# Fitting a nanobody to a prolyl isomerase

This site on a peptidyl-prolyl cis-trans isomerase posed two chemical problems side by side. A loop carrying arginines and a lysine presented positive charge, while a neighboring patch of leucine, methionine and phenylalanine presented a greasy surface edged with polar groups. A binder covering both had to replace the water around the charges and fit the nonpolar patch as well.

The target sequence: MADEEKLPPGWEKRMSRSSGRVYYFNHITNASQWERPSGSAGSNSKNGQGEPARVRCSHLLVKHSQSRRPSSWRQEKITRSKEEALELINGYIQKIKSGEEDFESLASQFSDCSSAKARGDLGAFSRGQMQKPFEDASFALRTGEMSGPVFTDSGIHIILRTE

The starting binder, a 118-residue nanobody: QVQLVESGGGLVQAGGSLRLSCAASRSIFRRRAMGWYRQAPGKQRELVADITVGGDTRYADSVKGRFTIARDNAKNTAYLQMNSLKPEDTAVYYCNAYDADGPPPDLWGQGTQVTVSS

The two are predicted to dock like this:
Amino acid sequence: MADEEKLPPGWEKRMSRSSGRVYYFNHITNASQWERPSGSAGSNSKNGQGEPARVRCSHLLVKHSQSRRPSSWRQEKITRSKEEALELINGYIQKIKSGEEDFESLASQFSDCSSAKARGDLGAFSRGQMQKPFEDASFALRTGEMSGPVFTDSGIHIILRTE
Amino acid sequence: QVQLVESGGGLVQAGGSLRLSCAASRSIFRRRAMGWYRQAPGKQRELVADITVGGDTRYADSVKGRFTIARDNAKNTAYLQMNSLKPEDTAVYYCNAYDADGPPPDLWGQGTQVTVSS
């Protein structure tokens, strides 16, 4: 009853059509989960100054044939489809959530971004410094949270906010 | 502030040539692919050519064989040599710099007019 009062920014309650179970989806980060998202609904609405001025994030990028530049340190010519890239991204998300793999390990091995060498770390940034979908997702995450698939012209990202 | 400085546009007769230049700071240039897009009145902006940090080039089909893109890392400047110009090449040409791997947004020049008269 009381757990429906307020959710953190971007979160909404949804019903799984296949199971009838309630789940939670964030339309800014594309994250979904069965558990009510953490964070006091009351504290966000009253005492929050909104978002922080800067965040620090890591990311895992999977490029595809429609990426702006379909090549990377891993592969001179990237031929996988956008759909195949999304399947890879969803698989990585599942492995991280289950504890089978950690984010930094997967980013180091499989990210098509040169930040793979730094385990996906992009450092700290403010609004205005990243592509809009990436920026919006990053600033909607709380420290330690991970996004769902985030699309930019570079490809499909998983974003982890680290600070 | 203007981060990309374009030059070289103007009026030229069909069959003529122009060379566009785009200068950037070292920090922008060394990490980014450089290129040009063009936009004619009533048309969508389209890629003309780009060149990666490593020197790999792409060209629109409509300009292949006529246009050549190059980068000069010592001068932090990209060049678009446009030969055998046609009236259909008339457009505003925008220099563009982008990070092919990362999430940073594109940087754009202010645009330079190229007009090819018949």
């Amino acid at each position: 009853m009381a757990d429906e009062e307020k959710l953190p920014p971007g979160w909404e309650k949804r019903m799984s059509r296949s199971s009838g179970r309630v789940y939670y989806f964030n339309h800014i980060t594309n994250a979904s989960q069965w558990e009510r998202p953490s964070g006091s609904a009351g504290s966000n609405s009253k005492n929050g100054q909104g978002e922080p001025a800067r965040v620090r994030c890591s990311h895992l990028l999977v490029k595809h044939s429609q990426s702006r530049r379909p090549s990377s340190w891993r592969q001179e010519k990237i031929t996988r489809s956008k759909e195949e890239a999304l399947e890879l991204i969803n698989g990585y998300i599942q492995k991280i959530k289950s504890g089978e793999e950690d984010f930094e390990s997967l980013a180091s091995q499989f990210s098509d971004c040169s930040s793979a060498k730094a385990r996906g770390d992009l450092g700290a940034f403010s609004r205005g410094q990243m592509q809009k979908p990436f920026e919006d997702a990053s600033f909607a995450l709380r420290t330690g949270e991970m996004s769902g698939p985030v699309f930019t012209d570079s490809g499909i990202h998983i974003i982890l906010r680290t600070e | 502030q203007v981060q990309l400085v374009e030059s070289g546009g103007g009026l030229v007769q069909a069959g003529g040539s122009l060379r566009l230049s785009c200068a950037a700071s070292r920090s922008i240039f060394r990490r980014r692919a450089m290129g040009w897009y063009r936009q004619a009145p009533g048309k969508q902006r389209e890629l003309v050519a780009d060149i990666t940090v490593g020197g790999d080039t792409r060209y629109a089909d409509s300009v292949k064989g006529r246009f050549t893109i190059a980068r000069d890392n010592a001068k932090n400047t990209a060049y678009l040599q446009m030969n055998s110009l046609k009236p259909e090449d008339t457009a505003v040409y925008y220099c563009n710099a982008y990070d092919a791997d990362g999430p940073p947004p594109d940087l754009w020049g202010q645009g330079t007019q190229v007009t090819v008269s018949s």

Residue numbers run sequentially along each chain and follow no antibody scheme. Every structure and every shift in binding came from computation, not from experiment. Each mutant was compared with the parent sequence, meaning the best design up to that point.

## 1. Methionine in place of Pro103

Pro103, in the binder's CDR3 loop, rested against the target's Leu122, Met130 and Phe134 and shared a backbone hydrogen bond with Gln131. The methionine mutant ranked lower. It could not be placed reliably on the target, perhaps because a flexible chain gave up the shape imposed by proline's ring.

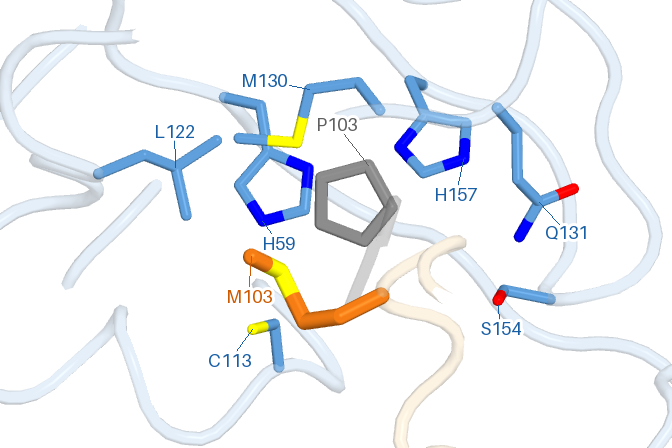
Methionine (orange) in place of Pro103 (gray), laid onto the parent's pose, with target residues including Leu122, Met130 and Gln131 in blue. Only one of the repeated predictions is pictured each time, with dashes for its possible hydrogen bonds; the discussion ignores those that don't recur across predictions.

## 2. Tyrosine in place of Asn96

The binder's Asn96, at the base of CDR3, hydrogen-bonded to the target's Arg68. Tyrosine here was predicted to bind more weakly. The modelled complex was uncertain, but a bulky ring may not have fitted where a small amide met the arginine.

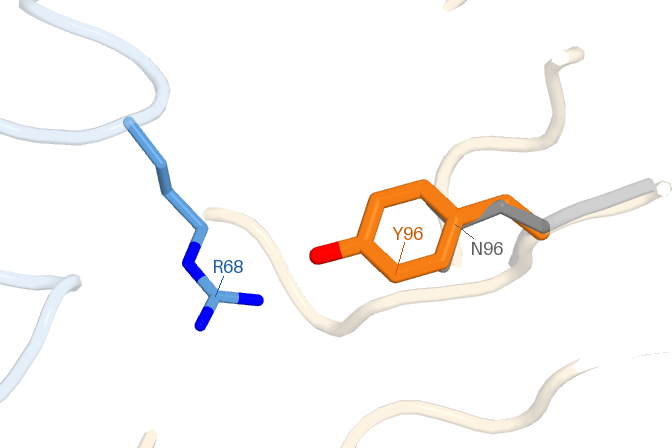
Tyrosine in place of Asn96, beside the target's Arg68.

## 3. Tryptophan in place of Arg58

In CDR2, the binder's Arg58 hydrogen-bonded to the backbone of the target's Arg68 and lay against Arg69, close to both positive charges. With tryptophan, the design ranked far lower. No dependable binding geometry emerged. Any relief from charge repulsion was possibly outweighed by the difficulty of housing a broad, rigid ring.

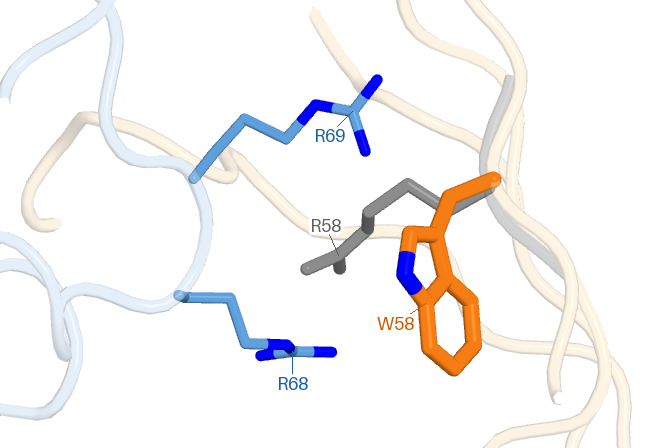
Tryptophan in place of Arg58, laid onto the parent's pose near the target's Arg68 and Arg69.

## 4. Leucine in place of Pro104

Pro104 of CDR3 touched the target's Met130. Leucine was predicted to bind much more tightly, and this mutant became the parent sequence.

Leu104 kept the Met130 contact and added a backbone hydrogen bond to the target's Gln131, while the binder's Asp99 gained one to Ser154. Unlike proline, leucine has a backbone NH and more freedom to turn, so the loop may have settled more closely while still offering Met130 a nonpolar partner.

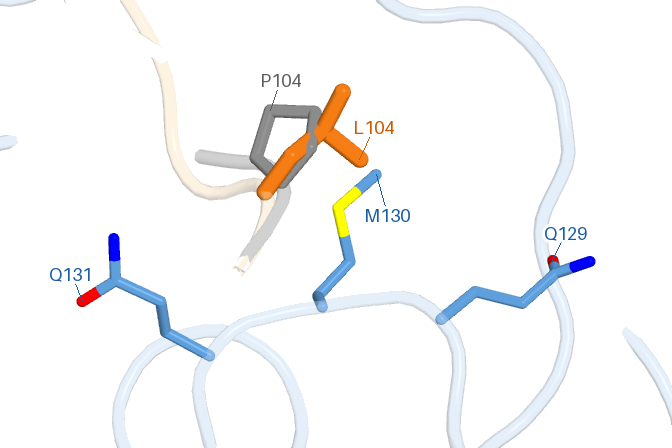
Leucine in place of Pro104, with the target's Gln129, Met130 and Gln131.

## 5. Isoleucine in place of Pro103

In the new parent, Pro103 still sat on the target's Leu122, Met130 and Phe134, its backbone bonded to Gln131. The isoleucine mutant underperformed in silico. It preserved all of these contacts, but the binder's Asp99 lost its backbone bond to Ser154, suggesting that the proline helped shape the surrounding loop.

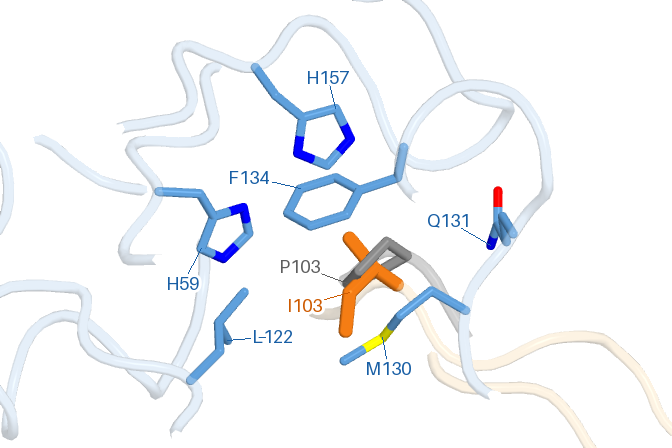
Isoleucine in place of Pro103, among the target's Leu122, Met130, Gln131 and Phe134.

## 6. Leucine in place of Pro103

Leucine was the next substitute for the proline nestled against the target's Leu122, Met130 and Phe134. It was predicted to destabilize the complex.

Leu103 kept the Gln131 backbone bond but traded Met130 for His59. The binder's Leu104 also lost Met130, although Ala100 gained a backbone bond to the target's Ser154. As with methionine and isoleucine, being hydrophobic was apparently no substitute for proline's compact ring.

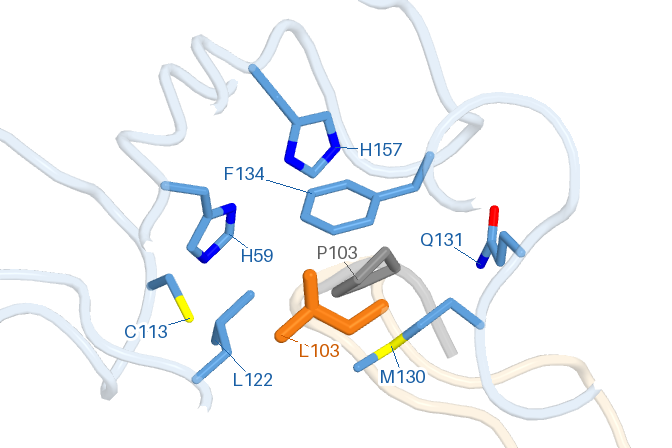
Leucine in place of Pro103, with the target's His59, Leu122, Met130 and Phe134.

## 7. Isoleucine in place of Arg58

The binder's Arg58 still reached the backbone of the target's Arg68 and leaned on Arg69. Isoleucine ranked below the parent. It retained the Arg69 contact and removed the repulsion, but lost the hydrogen bond. A short, branched hydrocarbon was probably a poor match for such polar surroundings.

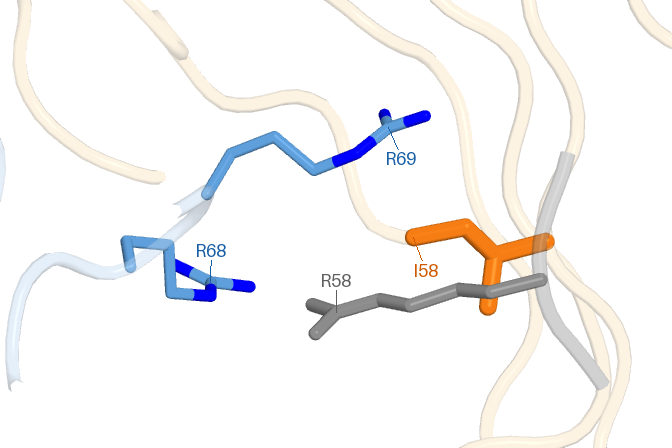
Isoleucine in place of Arg58, next to the target's Arg68 and Arg69.

## 8. Asparagine in place of Arg58

Asparagine put a small neutral amide where arginine had spanned the gap to the target's Arg68 and Arg69. Weaker binding was predicted. Asn58 only grazed Arg69, so polarity without reach seemed insufficient.

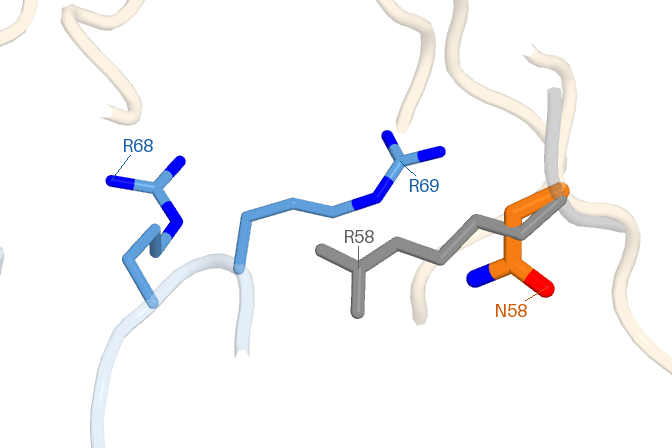
Asparagine in place of Arg58, with the target's Arg68 and Arg69.

## 9. Tyrosine in place of Asp56

In this parent, Asp56 of CDR2 hydrogen-bonded through its backbone to the target's Arg69. The tyrosine mutant ranked lower. That bond disappeared and Tyr56 hardly met Arg69. Because any residue has a backbone to offer, the loss suggested that the large ring had shifted the local geometry.

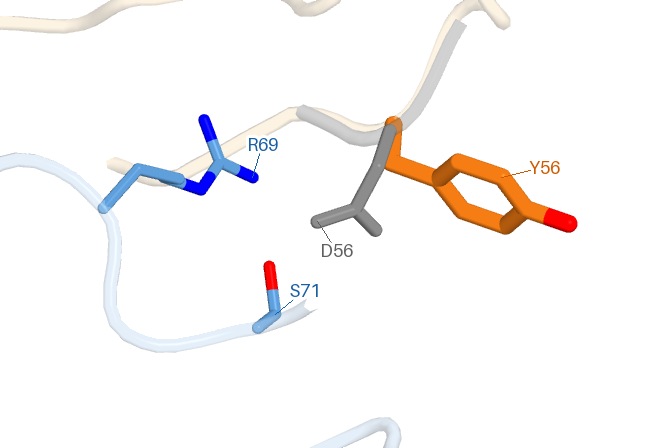
Tyrosine in place of Asp56, near the target's Arg69 and Ser71.

## 10. Glutamine in place of Tyr98

The binder's Tyr98, in CDR3, lay against the target's Arg68. Glutamine was predicted to destabilize the complex severely. The mutant's position on the target was too uncertain to read contacts from. Aromatic faces pair well with arginine's flat, charged end, and an amide probably could not supply that support.

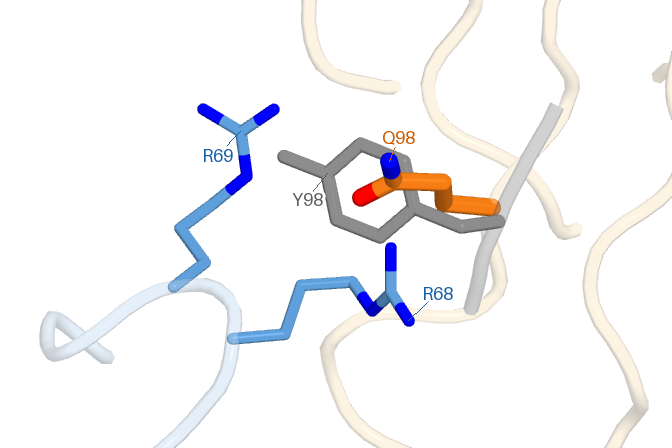
Glutamine in place of Tyr98, beside the target's Arg68 and Arg69.

## 11. Arginine in place of Pro105

Pro105 of CDR3 contacted the target's Met130 in this parent. The arginine mutant outperformed it in silico and became the parent sequence, carrying Leu104 with it.

Arg105 lay along the target's Gln129, Met130 and Gln131 and formed a backbone-to-backbone hydrogen bond with Gln129. Elsewhere, the binder's Leu104 lost its bond to Gln131, and Asp101 its contact with Cys113. No salt bridge appeared, so the gain plausibly came from a freed backbone and a long side chain covering more surface.

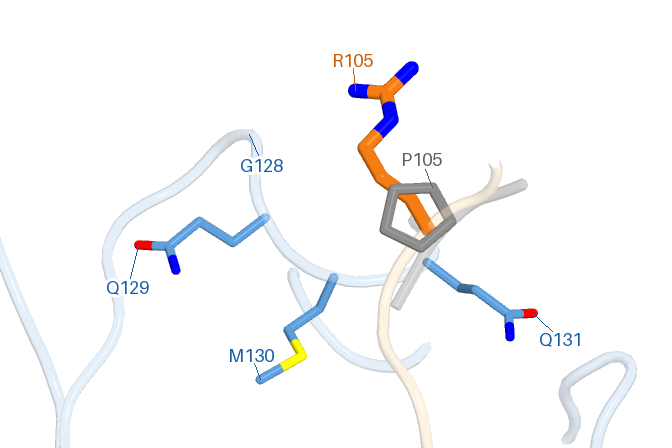
Arginine in place of Pro105, along the target's Gln129, Met130 and Gln131.

## 12. Methionine in place of Tyr98

The binder's Tyr98 now touched the target's Arg68 and Arg69 and hydrogen-bonded to the latter. With methionine, the design was predicted to bind more weakly.

Met98 still touched both arginines but lacked the hydrogen bond. The binder also lost the bonds from Asn96 to Arg68 and from Asp99 to Ser154, though Asp106 no longer sat near the like-charged Asp153 of the target. Together with the glutamine result, this suggested that tyrosine's ring and hydroxyl helped organize nearby contacts.

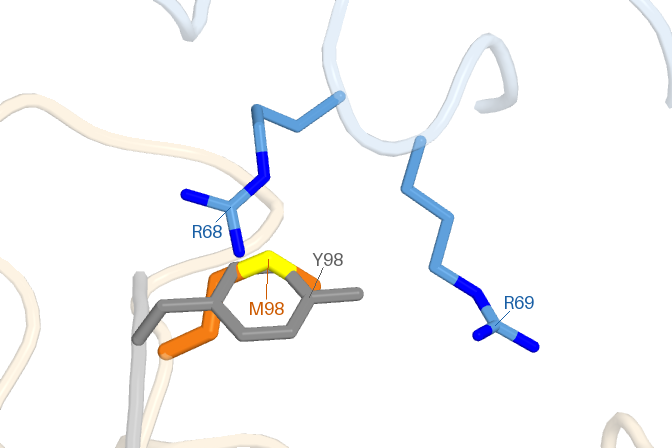
Methionine in place of Tyr98, against the target's Arg68 and Arg69.

## 13. Glutamine in place of Arg58

Here the binder's Arg58 bonded to the backbone of the target's Arg68 and lay against the like-charged Arg69. Glutamine ranked about level with the parent and was not carried forward.

Gln58 kept the Arg69 contact, shedding both the hydrogen bond and the repulsion, changes that may have cancelled. Isoleucine had made the same trade in the previous parent and fared worse, hinting that a long, flexible, polar chain mattered more than the bond itself.

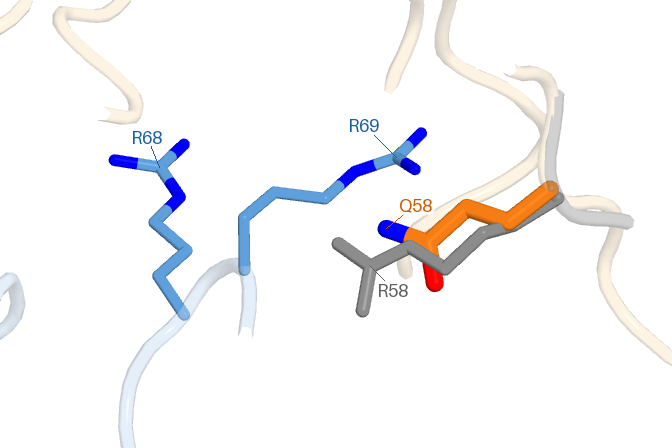
Glutamine in place of Arg58, with the target's Arg68 and Arg69.

## 14. Glutamate in place of Leu104

The binder's Leu104 rested on the target's Met130. The glutamate mutant underperformed by a wide margin in silico.

Yet Glu104 touched Met130, Gln131, Phe134 and His157 and hydrogen-bonded to Thr152 and Ser154. Those contacts alone did not explain the result. One likely cost was stripping water from a carboxylate beside nonpolar residues, with no salt bridge in return.

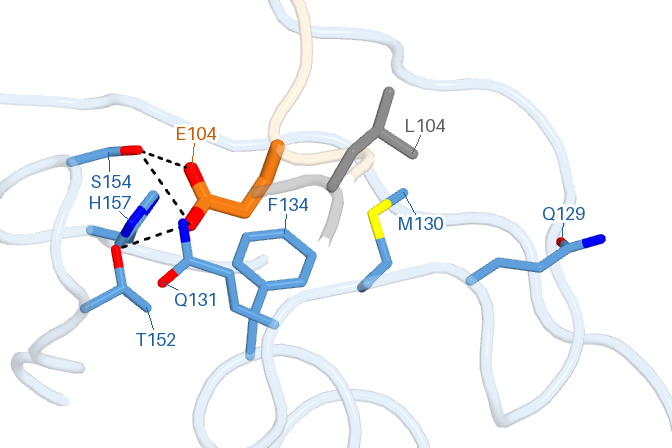
Glutamate in place of Leu104, among the target's Met130, Phe134, Thr152, Ser154 and His157.

## 15. Asparagine in place of Asp50

Asp50 of CDR2 formed a salt bridge with the target's Arg69. Asparagine, nearly the same shape but neutral, was predicted to bind far more weakly.

Asn50 made no lasting contact. The binder's Thr52 and Asp56 lost their contact and backbone bond with Arg69, and Tyr37 lost its bond to Arg68. Arg69 gained a salt bridge with the binder's Asp101, suggesting that the charge at position 50 had held it in place for its other partners.

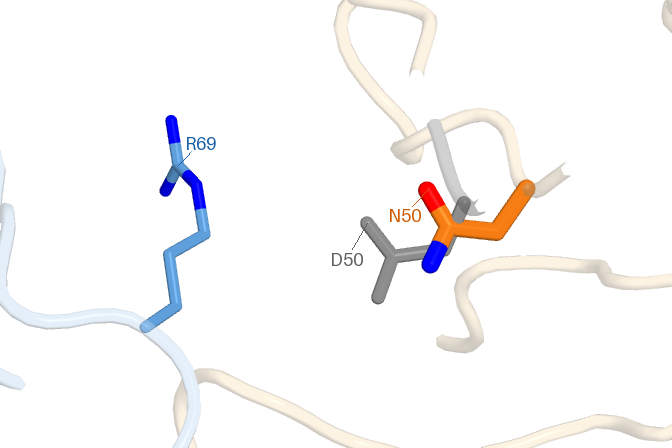
Asparagine in place of Asp50, near the target's Arg69.

## 16. Serine in place of Asp56

In this parent, the binder's Asp56 met the target's Arg69 through both a backbone hydrogen bond and a salt bridge. Serine left predicted binding essentially unchanged, so aspartate stayed. Ser56 kept the backbone bond and replaced the salt bridge with a hydrogen bond. A small polar residue apparently sufficed here, even without a charge.

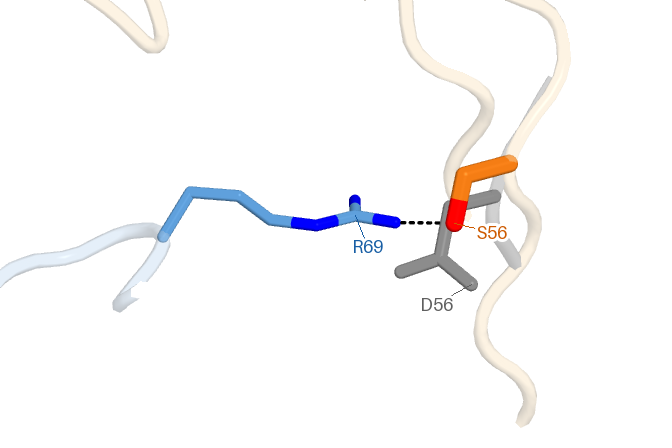
Serine in place of Asp56, beside the target's Arg69.

## What this target wanted

The best design combined leucine in place of Pro104 with arginine in place of Pro105. It ranked far higher than the start, and its interface was predicted with confidence.

The final sequence: QVQLVESGGGLVQAGGSLRLSCAASRSIFRRRAMGWYRQAPGKQRELVADITVGGDTRYADSVKGRFTIARDNAKNTAYLQMNSLKPEDTAVYYCNAYDADGPLRDLWGQGTQVTVSS

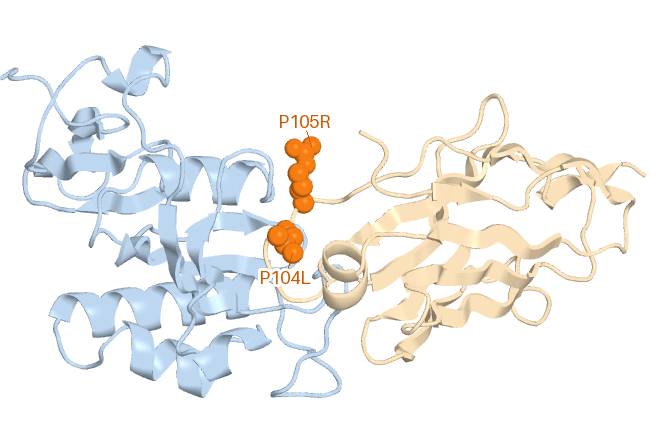
The final complex, with the target in pale blue, the binder in pale orange and the mutated side chains as orange spheres.

Around the target's Arg68 and Arg69, the predictions favored a negative charge at binder position 50, tyrosine at 98, and asparagine over a bulky ring at 96. Position 56 accepted a small polar residue, and 58 a long, flexible, polar one. The binder's Tyr37 and Asp106 also held Arg68, and Asp101 paired with Lys63, though these were never varied.

At the nonpolar patch, the predictions favored keeping proline at binder position 103, followed by leucine at 104 against the target's Met130 and arginine at 105 along Gln129 to Gln131. They disfavored neutralizing Asp50, removing the ring of Pro103 or Tyr98, putting large aromatics at 56, 58 or 96, and placing a negative charge at 104.